Q: What surface does the binder cover on this target, a discoidin domain-containing protein from Victivallis vadensis? Here are the sequences.

Target: MKRTLFPAVLAASSLGLIAAGPAAAPAENLALGKNVSASTVESERLRAENAVDGKTNTRWQAKYYDNQWFTVDLGKPCAVGRVVLIWGSSAAKEFKIELSNDNKTWKEAFARKDGKLEMGKESFTFAPQEARYVRMNGRTRVGRAGFSIVEFEIYEK

Starting minibinder: SKKKLEKQKKEIVKIYKDAVKELKKVAKEAKTAKELDKMLDDVVVKANNEFFDFFIEPENHPLIKKFLLKLDKLADKLLEKKKKKEKQ

This is the structural model for those sequences.
């Protein structure tokens, strides 16, 4: 039907709208600015809060021993499916990424037993789980480097 | 830039060479293996912290990783040599 404006109006008016779906929201770092705790800190300059400040020129540095941990308190239960660590000097031969709702009972989301010296960004993806607390739990070091985290990022997915 | 990265690599090499010299120096100065182990740790820790200025530049990561591993290996060798002398 030549007088049918339905197809022409729809095609003309919706060209950009058909091609443009809603932009996906940027992934939200749930850890940014959250309360944190750590087993040790090497000095005030290298304190735990540095790992959640969004800055790549600050870091948490543990004292240079085995058995060091770092915990983020998200303040409430969240869906957690991805952790990104920007390591300073990653000394973690054996470590876990652990999840908790009470900071007492922990579920393993990732484990490494034969780690090597790593630097920079590592991503750990797993099926999303409810957690309030997320912990890097380091057991043993690779050599004499210590556990050090530039940024601890937490995402739903 | 290419020029910035070359300057950074030269500084990383200098940190490494200075750390090697210091490891060897403390191996001569330490009286016991226990004392040496602590002194070796302090040298490697200092070098690790100095390398940190360059971690942001991923192009430097392989060199820094290489040098940290070499420093650890040298420190372990020096400590093992000291332990053997204490047994004699």
């Amino acid at each position: 039907m030549k007088r049918t404006l339905f197809p022409a109006v729809l095609a003309a008016s919706s060209l950009g709208l058909i091609a443009a779906g809603p932009a996906a929201a940027p992934a939200e770092n749930l850890a940014l600015g959250k309360n944190v705790s750590a087993s040790t800190v090497e000095s005030e300059r290298l304190r735990a809060e540095n790992a959640v400040d969004g800055k790549t020129n600050t870091r948490w540095q543990a004292k240079y021993y085995d058995n060091q941990w770092f915990t983020v308190d998200l303040g409430k239960p969240c869906a957690v499916g991805r952790v990104v660590l920007i390591w300073g000097s990653s000394a973690a031969k054996e470590f876990k990424i652990e999840l908790s709702n009470d900071n007492k009972t922990w579920k393993e989301a990732f484990a490494r037993k034969d780690g090597k010296l790593e630097m920079g960004k590592e991503s750990f993806t797993f099926a999303p789980q409810e957690a309030r607390y997320v912990r890097m739990n380091g057991r043993t070091r690779v050599g004499r480097a210590g556990f050090s985290i530039v940024e601890f990022e937490i995402y739903e997915k | 830039s290419k020029k910035k990265l070359e300057k950074q690599k030269k500084e990383i090499v200098k940190i490494y060479k200075d750390a090697v010299k210091e490891l060897k120096k403390v191996a001569k100065e330490a009286k016991t293996a226990k004392e040496l182990d602590k002194m070796l740790d302090d040298v490697v820790v200092k070098a690790n912290n100095e390398f940190f200025d360059f971690f942001i530049e991923p192009e430097n990561h392989p060199l820094i990783k290489k040098f940290l591993l070499k420093l650890d290996k040298l420190a372990d060798k020096l400590l093992e040599k000291k332990k053997k002398k204490e047994k004699q």

A: It covers a patch made mostly of loops, including the target's Thr56, Arg59, Tyr64, Ser89, Met119 and Arg144, with Val150 on a strand. The binder meets it with helix 2, helix 3 and the loop between them. All structures and binding outcomes here come from computation, not measurement. Each round is compared with the template, the best design so far.

Q: The first round makes F52Y/D72N, in helices 2 and 3. What happens?

A: Predicted affinity rises, and this becomes the template. Binder Phe52 lies against the target's Arg59 and Val150; Tyr52 keeps Arg59, leaves Val150 and hydrogen-bonds to the Gly88 backbone. Binder Asn72 retains the aspartate's hydrogen bond to the target's Arg144 backbone. The added hydroxyl may help, but the pose also shifts, and neither substitution can be credited alone.

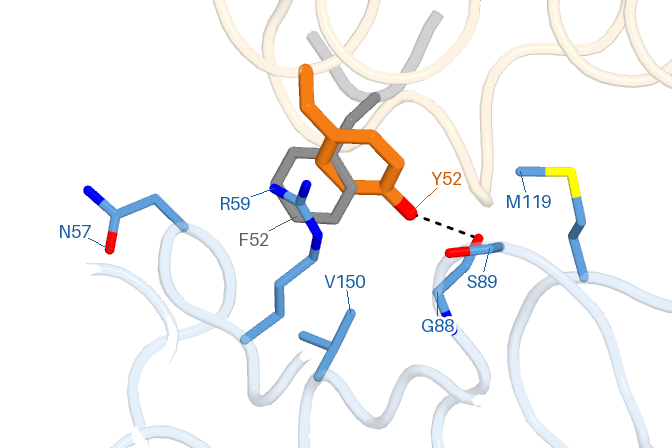
F52Y, with the old side chain gray, the new one orange and target residues, including Arg59, Gly88 and Val150, blue. The close-ups each come from a single predicted structure, whose polar contacts are dashed; the text follows the consensus of the predictions, so the two can differ.

Q: What about A75W, in helix 3?

A: It is predicted to weaken binding greatly. Binder Ala75 sits against the target's Arg144, and with tryptophan no reliable pose emerges. The indole probably needs more room than there is.

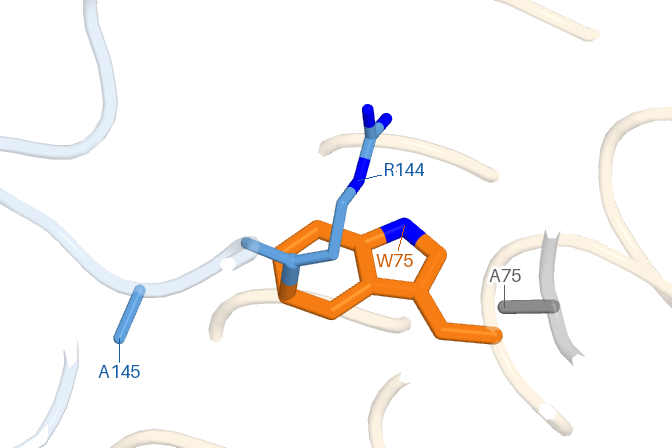
A75W beside the target's Arg144 and Ala145.

Q: And E59Q, in the connecting loop?

A: Predicted binding is improved, so the template takes it on. Binder Glu59 lies among the target's Ile86, Gly88, Met119, Gly120 and Val150. Glutamine stays with the last three and hydrogen-bonds to the target's Thr56 backbone. A neutral amide probably suits this largely nonpolar spot better than a charge, and can donate a hydrogen bond.

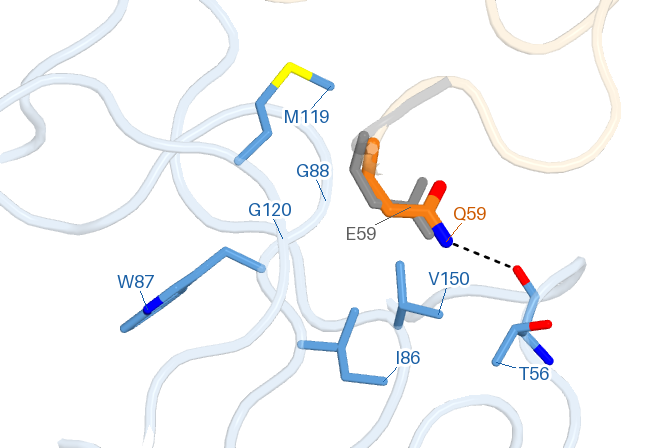
E59Q among the target's Thr56, Met119, Gly120 and Val150.

Q: How does L40I/P58E, in helix 2 and the loop, fare?

A: Predicted affinity falls sharply. In the template, Leu40 rests on the target's Arg144 and Pro58 grazes its Met119. The variant cannot be placed with confidence, so contacts offer no explanation. Branching near the helix backbone or losing proline's rigidity could be responsible.

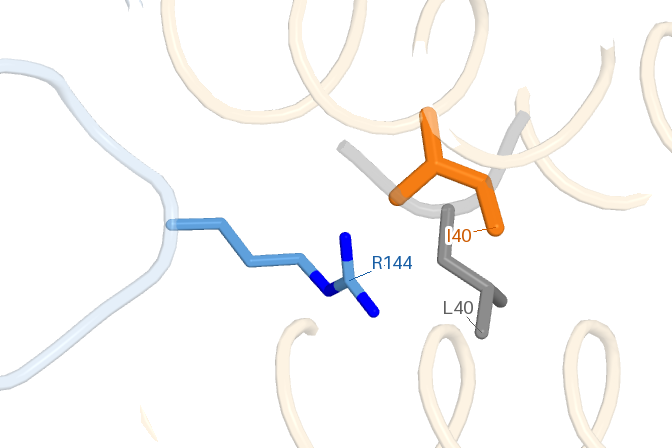
L40I next to the target's Arg144.

Q: Next is L40R/L68F, one substitution in each of the two helices.

A: The pair is predicted to be strongly deleterious. The binder's leucines at 40 and 68 touch the target's Arg144 and Met119 respectively, and replacing both leaves no trustworthy pose. Putting arginine beside arginine may cause repulsion, though the phenylalanine's part is unknown.

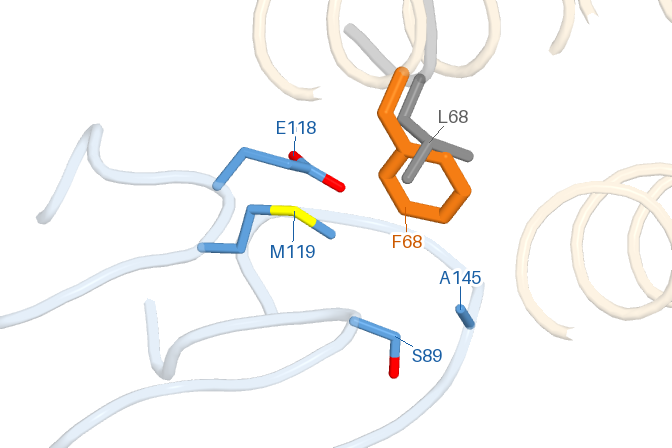
L68F near the target's Ser89, Glu118, Met119 and Ala145.

Q: What does I56Q/L68Y, in the loop and helix 3, do?

A: It is predicted to strengthen binding, and both substitutions enter the template. Where binder Leu68 meets only the target's Met119, Tyr68 also reaches Ser89, Glu118, Gly143 and Ala145, hydrogen-bonding to Ser90 and the backbone of Arg144 and Ala145. Binder position 56 only brushes the target's Thr56 and Asn57, before and after. The contacts suggest tyrosine bridges several loops to advantage, but its effect is not isolated.

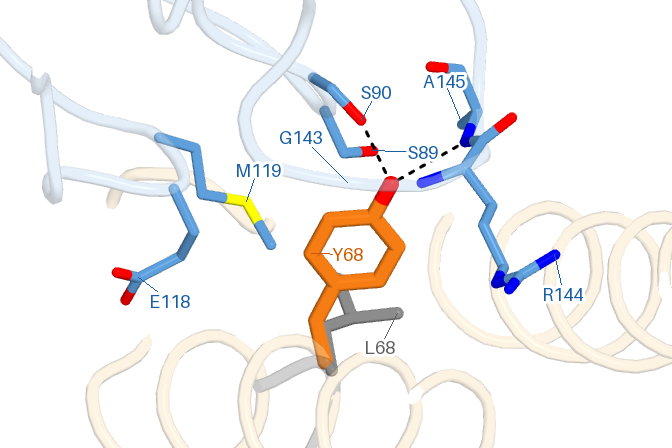
L68Y among the target's Ser89, Ser90, Met119, Arg144 and Ala145.

Q: And K65R, in helix 3?

A: Predicted binding is essentially unchanged, and the template keeps lysine. Both side chains lie against the target's Met119 and hydrogen-bond to its backbone. Arginine adds a salt bridge to the target's Glu118, perhaps too exposed to water to pay off.

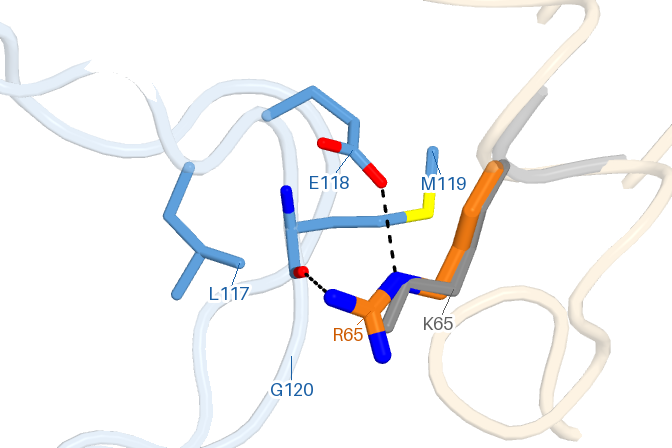
K65R beside the target's Glu118 and Met119.

Q: What of K65A/D76R, both in helix 3?

A: Predicted affinity falls a long way. Binder Ala65 loses the hydrogen bond to the target's Met119 and hardly reaches it, while binder Arg76 replaces a salt bridge to the target's Arg144 with a like charge. The pose shifts, and the binder's Leu40 and Val44 leave Arg144. Either substitution could contribute.

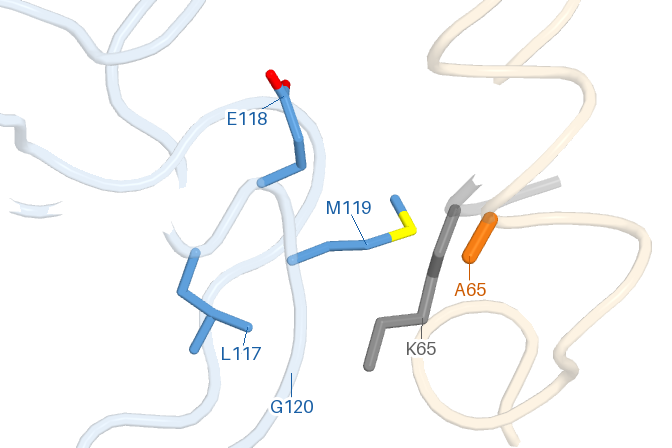
K65A near the target's Glu118 and Met119.

Q: How about E57M/D76N, in the loop and helix 3?

A: This is predicted to weaken binding substantially. Binder Met57 still touches the target's Thr56, but lacks glutamate's hydrogen bond to it and the contact with Asn57. Binder Asn76 offers the target's Arg144 a hydrogen bond in place of a salt bridge. Both polar attachments appear poorer, though their costs cannot be separated.

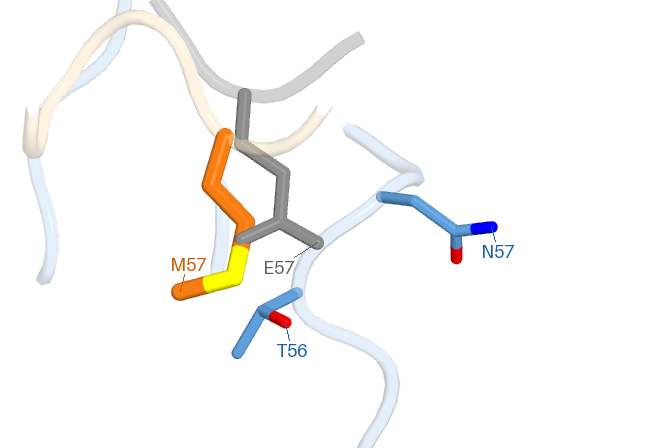
E57M beside the target's Thr56 and Asn57.

Q: Then comes V45A/Y68F, in helices 2 and 3.

A: Predicted binding is greatly reduced. Binder Ala45 still meets the target's Tyr64, with less surface than valine. Binder Phe68 stays against the target's Ser89, Glu118 and Met119, but the hydrogen bonds to Ser90, Arg144 and Ala145 vanish. That suggests the hydroxyl matters, although V45A may share the blame.

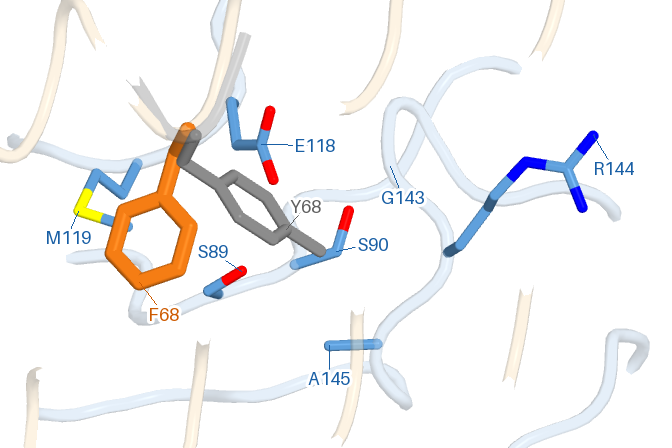
Y68F among the target's Ser89, Ser90, Arg144 and Ala145.

Q: And V45A/L69V, in the same helices?

A: Together they are predicted to be highly deleterious. The smaller side chains keep their target partners, Tyr64 for position 45 and Glu118 for 69. Elsewhere, the binder's Tyr52 and Lys65 lose their hydrogen bonds to the target backbone. Looser packing is plausible, but the local contacts do not explain so large a drop.

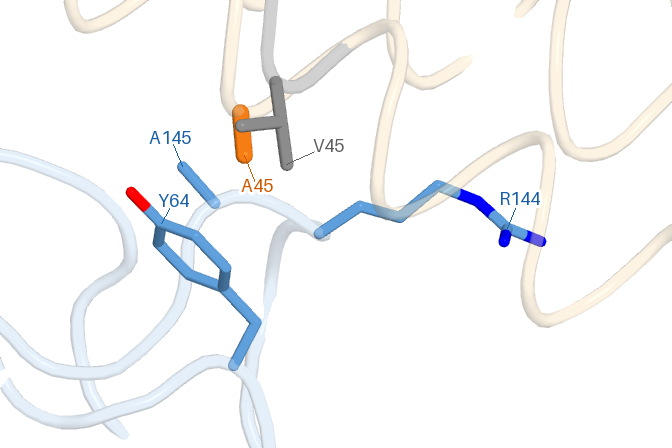
V45A near the target's Tyr64, Arg144 and Ala145.

Q: What does D76G do by itself?

A: Predicted affinity falls. The salt bridge from binder Asp76 to the target's Arg144 disappears, as do hydrogen bonds from the binder's Asn48, Tyr52 and Tyr68 to the target's Ser89 and Ser90. The acid probably helps anchor helix 3, and glycine may also loosen the helix.

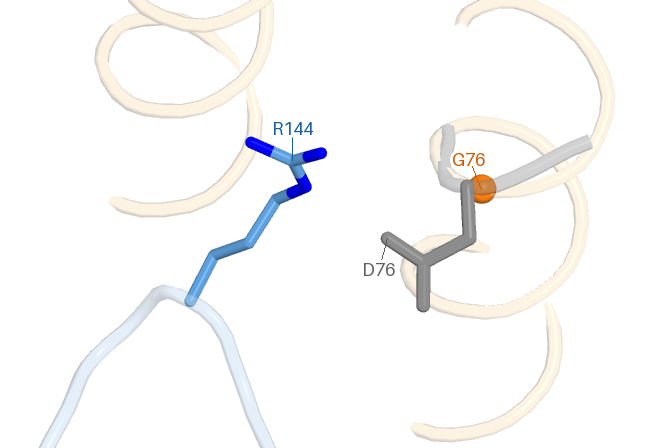
D76G next to the target's Arg144.

Q: What about L40F/I64L, in helices 2 and 3?

A: Predicted binding is reduced. Binder Phe40 rests on the target's Arg144 as leucine does, and position 64 still only skims the target's Met119. Helix 2 even gains contacts with the target's Tyr64 and Ala145, so the contacts leave this loss unexplained.

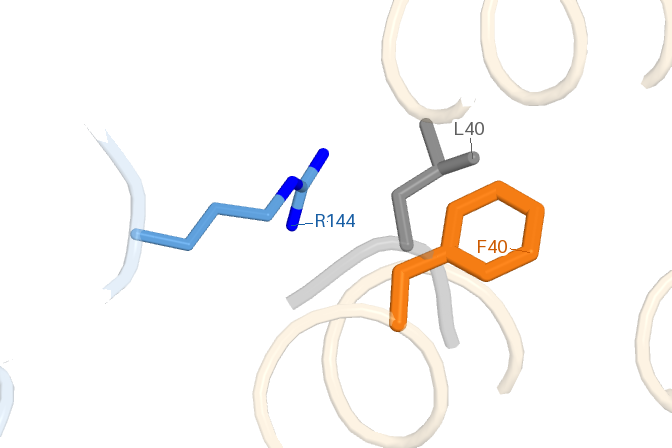
L40F beside the target's Arg144.

Q: And N48K/Q59L, in helix 2 and the loop?

A: A steep fall in affinity is predicted, with no dependable pose. In the template, Asn48 hydrogen-bonds to the target's Ser89, and Gln59 to its Thr56 backbone. Leucine's side chain cannot hydrogen-bond, and lysine brings length and charge to an arginine-rich surface; either might matter.

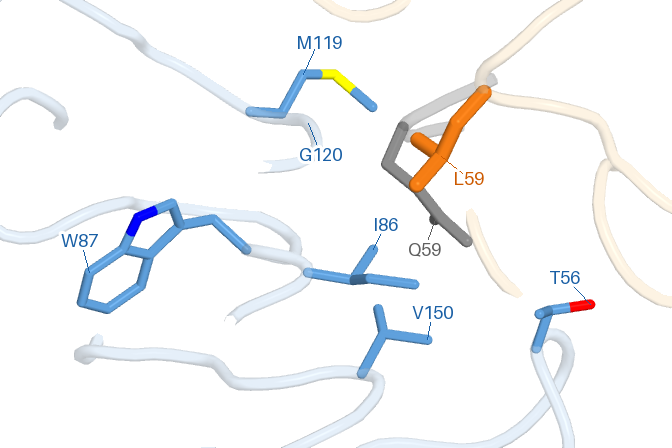
Q59L among the target's Thr56, Met119 and Val150.

Q: How does A75Y turn out?

A: It is predicted to weaken binding severely. Binder Tyr75 touches the target's Arg144, as alanine does, but the pose moves and the binder's Asp37, Leu40 and Asp41 lose interactions with that arginine. Taken with tryptophan, this suggests a bulky ring here crowds Arg144.

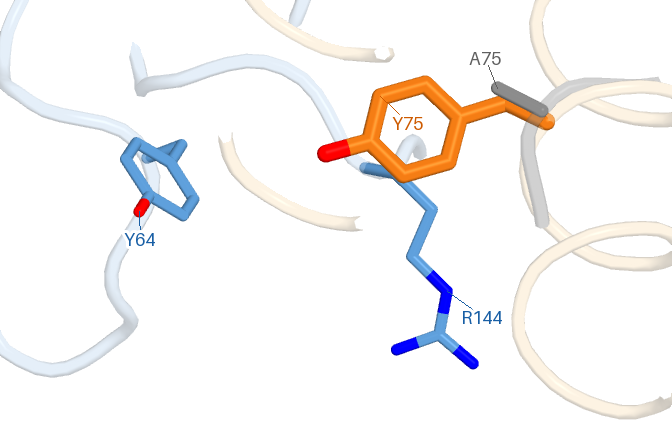
A75Y near the target's Tyr64 and Arg144, with the old binder laid onto the new pose.

Q: What about N72E, in helix 3?

A: It is predicted to be deleterious. Binder Glu72 keeps asparagine's contact with the target's Gly143 and hydrogen bond to the Arg144 backbone, adding a salt bridge to Arg144 and contact with Leu117. However, the binder's Tyr52, Lys65 and Tyr68 lose hydrogen bonds to the target's Ser89, Met119 and Ser90. The longer side chain may gain its bridge at their expense.

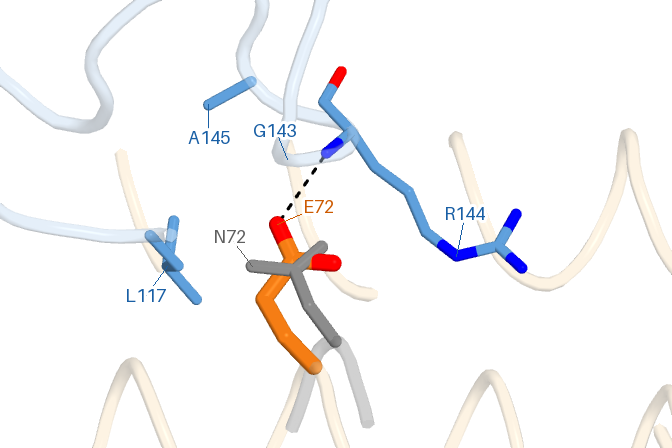
N72E beside the target's Leu117, Gly143 and Arg144.

Q: And V45A/Y52V, both in helix 2?

A: Predicted affinity drops heavily. The binder's Ala45 and Val52 still touch the target's Tyr64 and Arg59 respectively, but valine lacks tyrosine's hydrogen bond to the target's Ser89 backbone. Binder Tyr68 also loses its bond to Ser90. Tyrosine's reach may be important, yet V45A again confounds the reading.

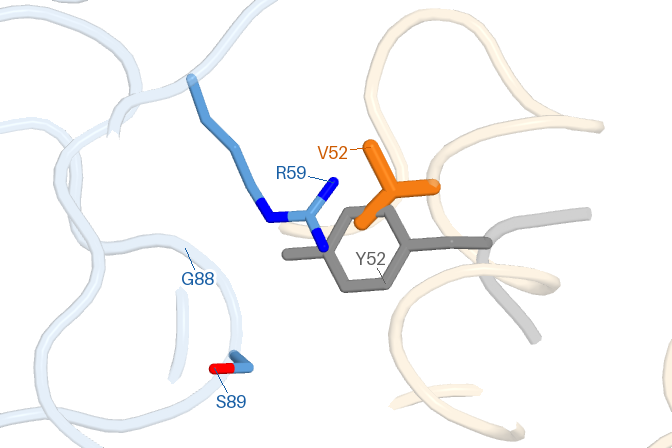
Y52V near the target's Arg59, Gly88 and Ser89.

Q: What happens with K65E/N72R, in helix 3?

A: Predicted binding is much reduced, and no convincing pose is found. The template's Lys65 and Asn72 hydrogen-bond to the target backbone at Met119 and Arg144. The replacements would put an acid near the target's Glu118 and a base near its Arg144, so repulsion at either site is plausible.

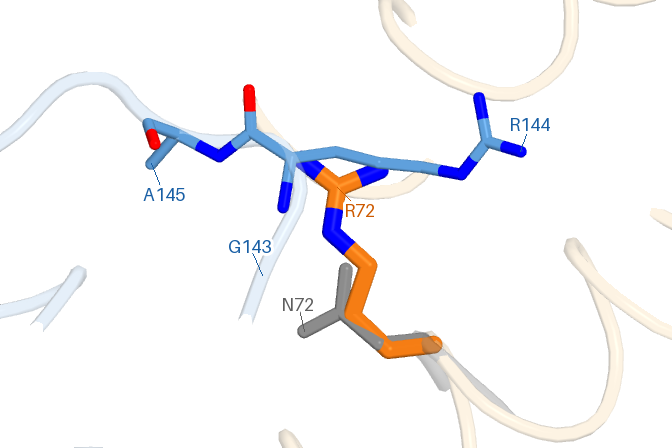
N72R near the target's Gly143, Arg144 and Ala145, with the variant laid onto the earlier design's pose.

Q: Which design comes out best overall?

A: The template carrying F52Y/I56Q/E59Q/L68Y/D72N. Its predicted binding is far better than the starting design's, and its interface is modelled with confidence.

Final sequence: SKKKLEKQKKEIVKIYKDAVKELKKVAKEAKTAKELDKMLDDVVVKANNEFYDFFQEPQNHPLIKKFYLKLNKLADKLLEKKKKKEKQ

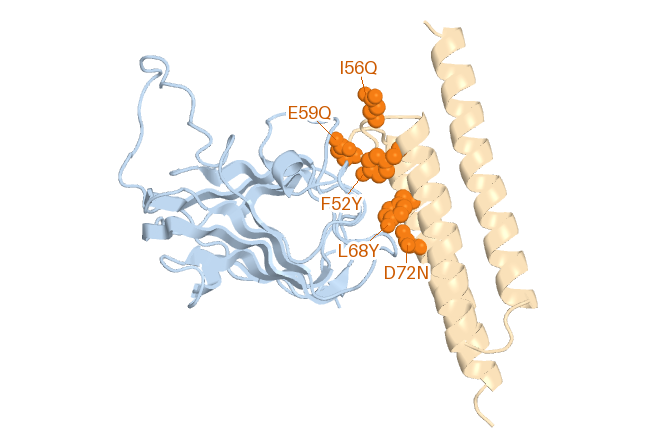
The whole final complex, with the target pale blue, the binder pale orange and side chains that differ from the start as orange spheres.

Q: So what does this target want from a binder?

A: The predictions favor surrounding the target's Arg144 with acids at binder positions 37, 41 and 76, aliphatic side chains at 40 and 44, and a small alanine at 75. They favor tyrosines at 52 and 68 and asparagines at 48 and 72, hydrogen-bonding to the target loops bearing Ser89 and Arg144. In the binder's loop, Glu57 and neutral Gln59 hold the target's Thr56. Lysine or arginine serves at 65, against the target's Met119, while binder Val45 and Leu69 cover its Tyr64 and Glu118.

They disfavor bulky rings at 75, glycine at 76 and glutamate at 72. On the less certain evidence of paired substitutions, they also argue against positive charge near the target's Arg144, shrinking binder Val45 and removing the tyrosine hydroxyls. An extra salt bridge does not by itself improve predicted binding, especially when existing hydrogen bonds are lost.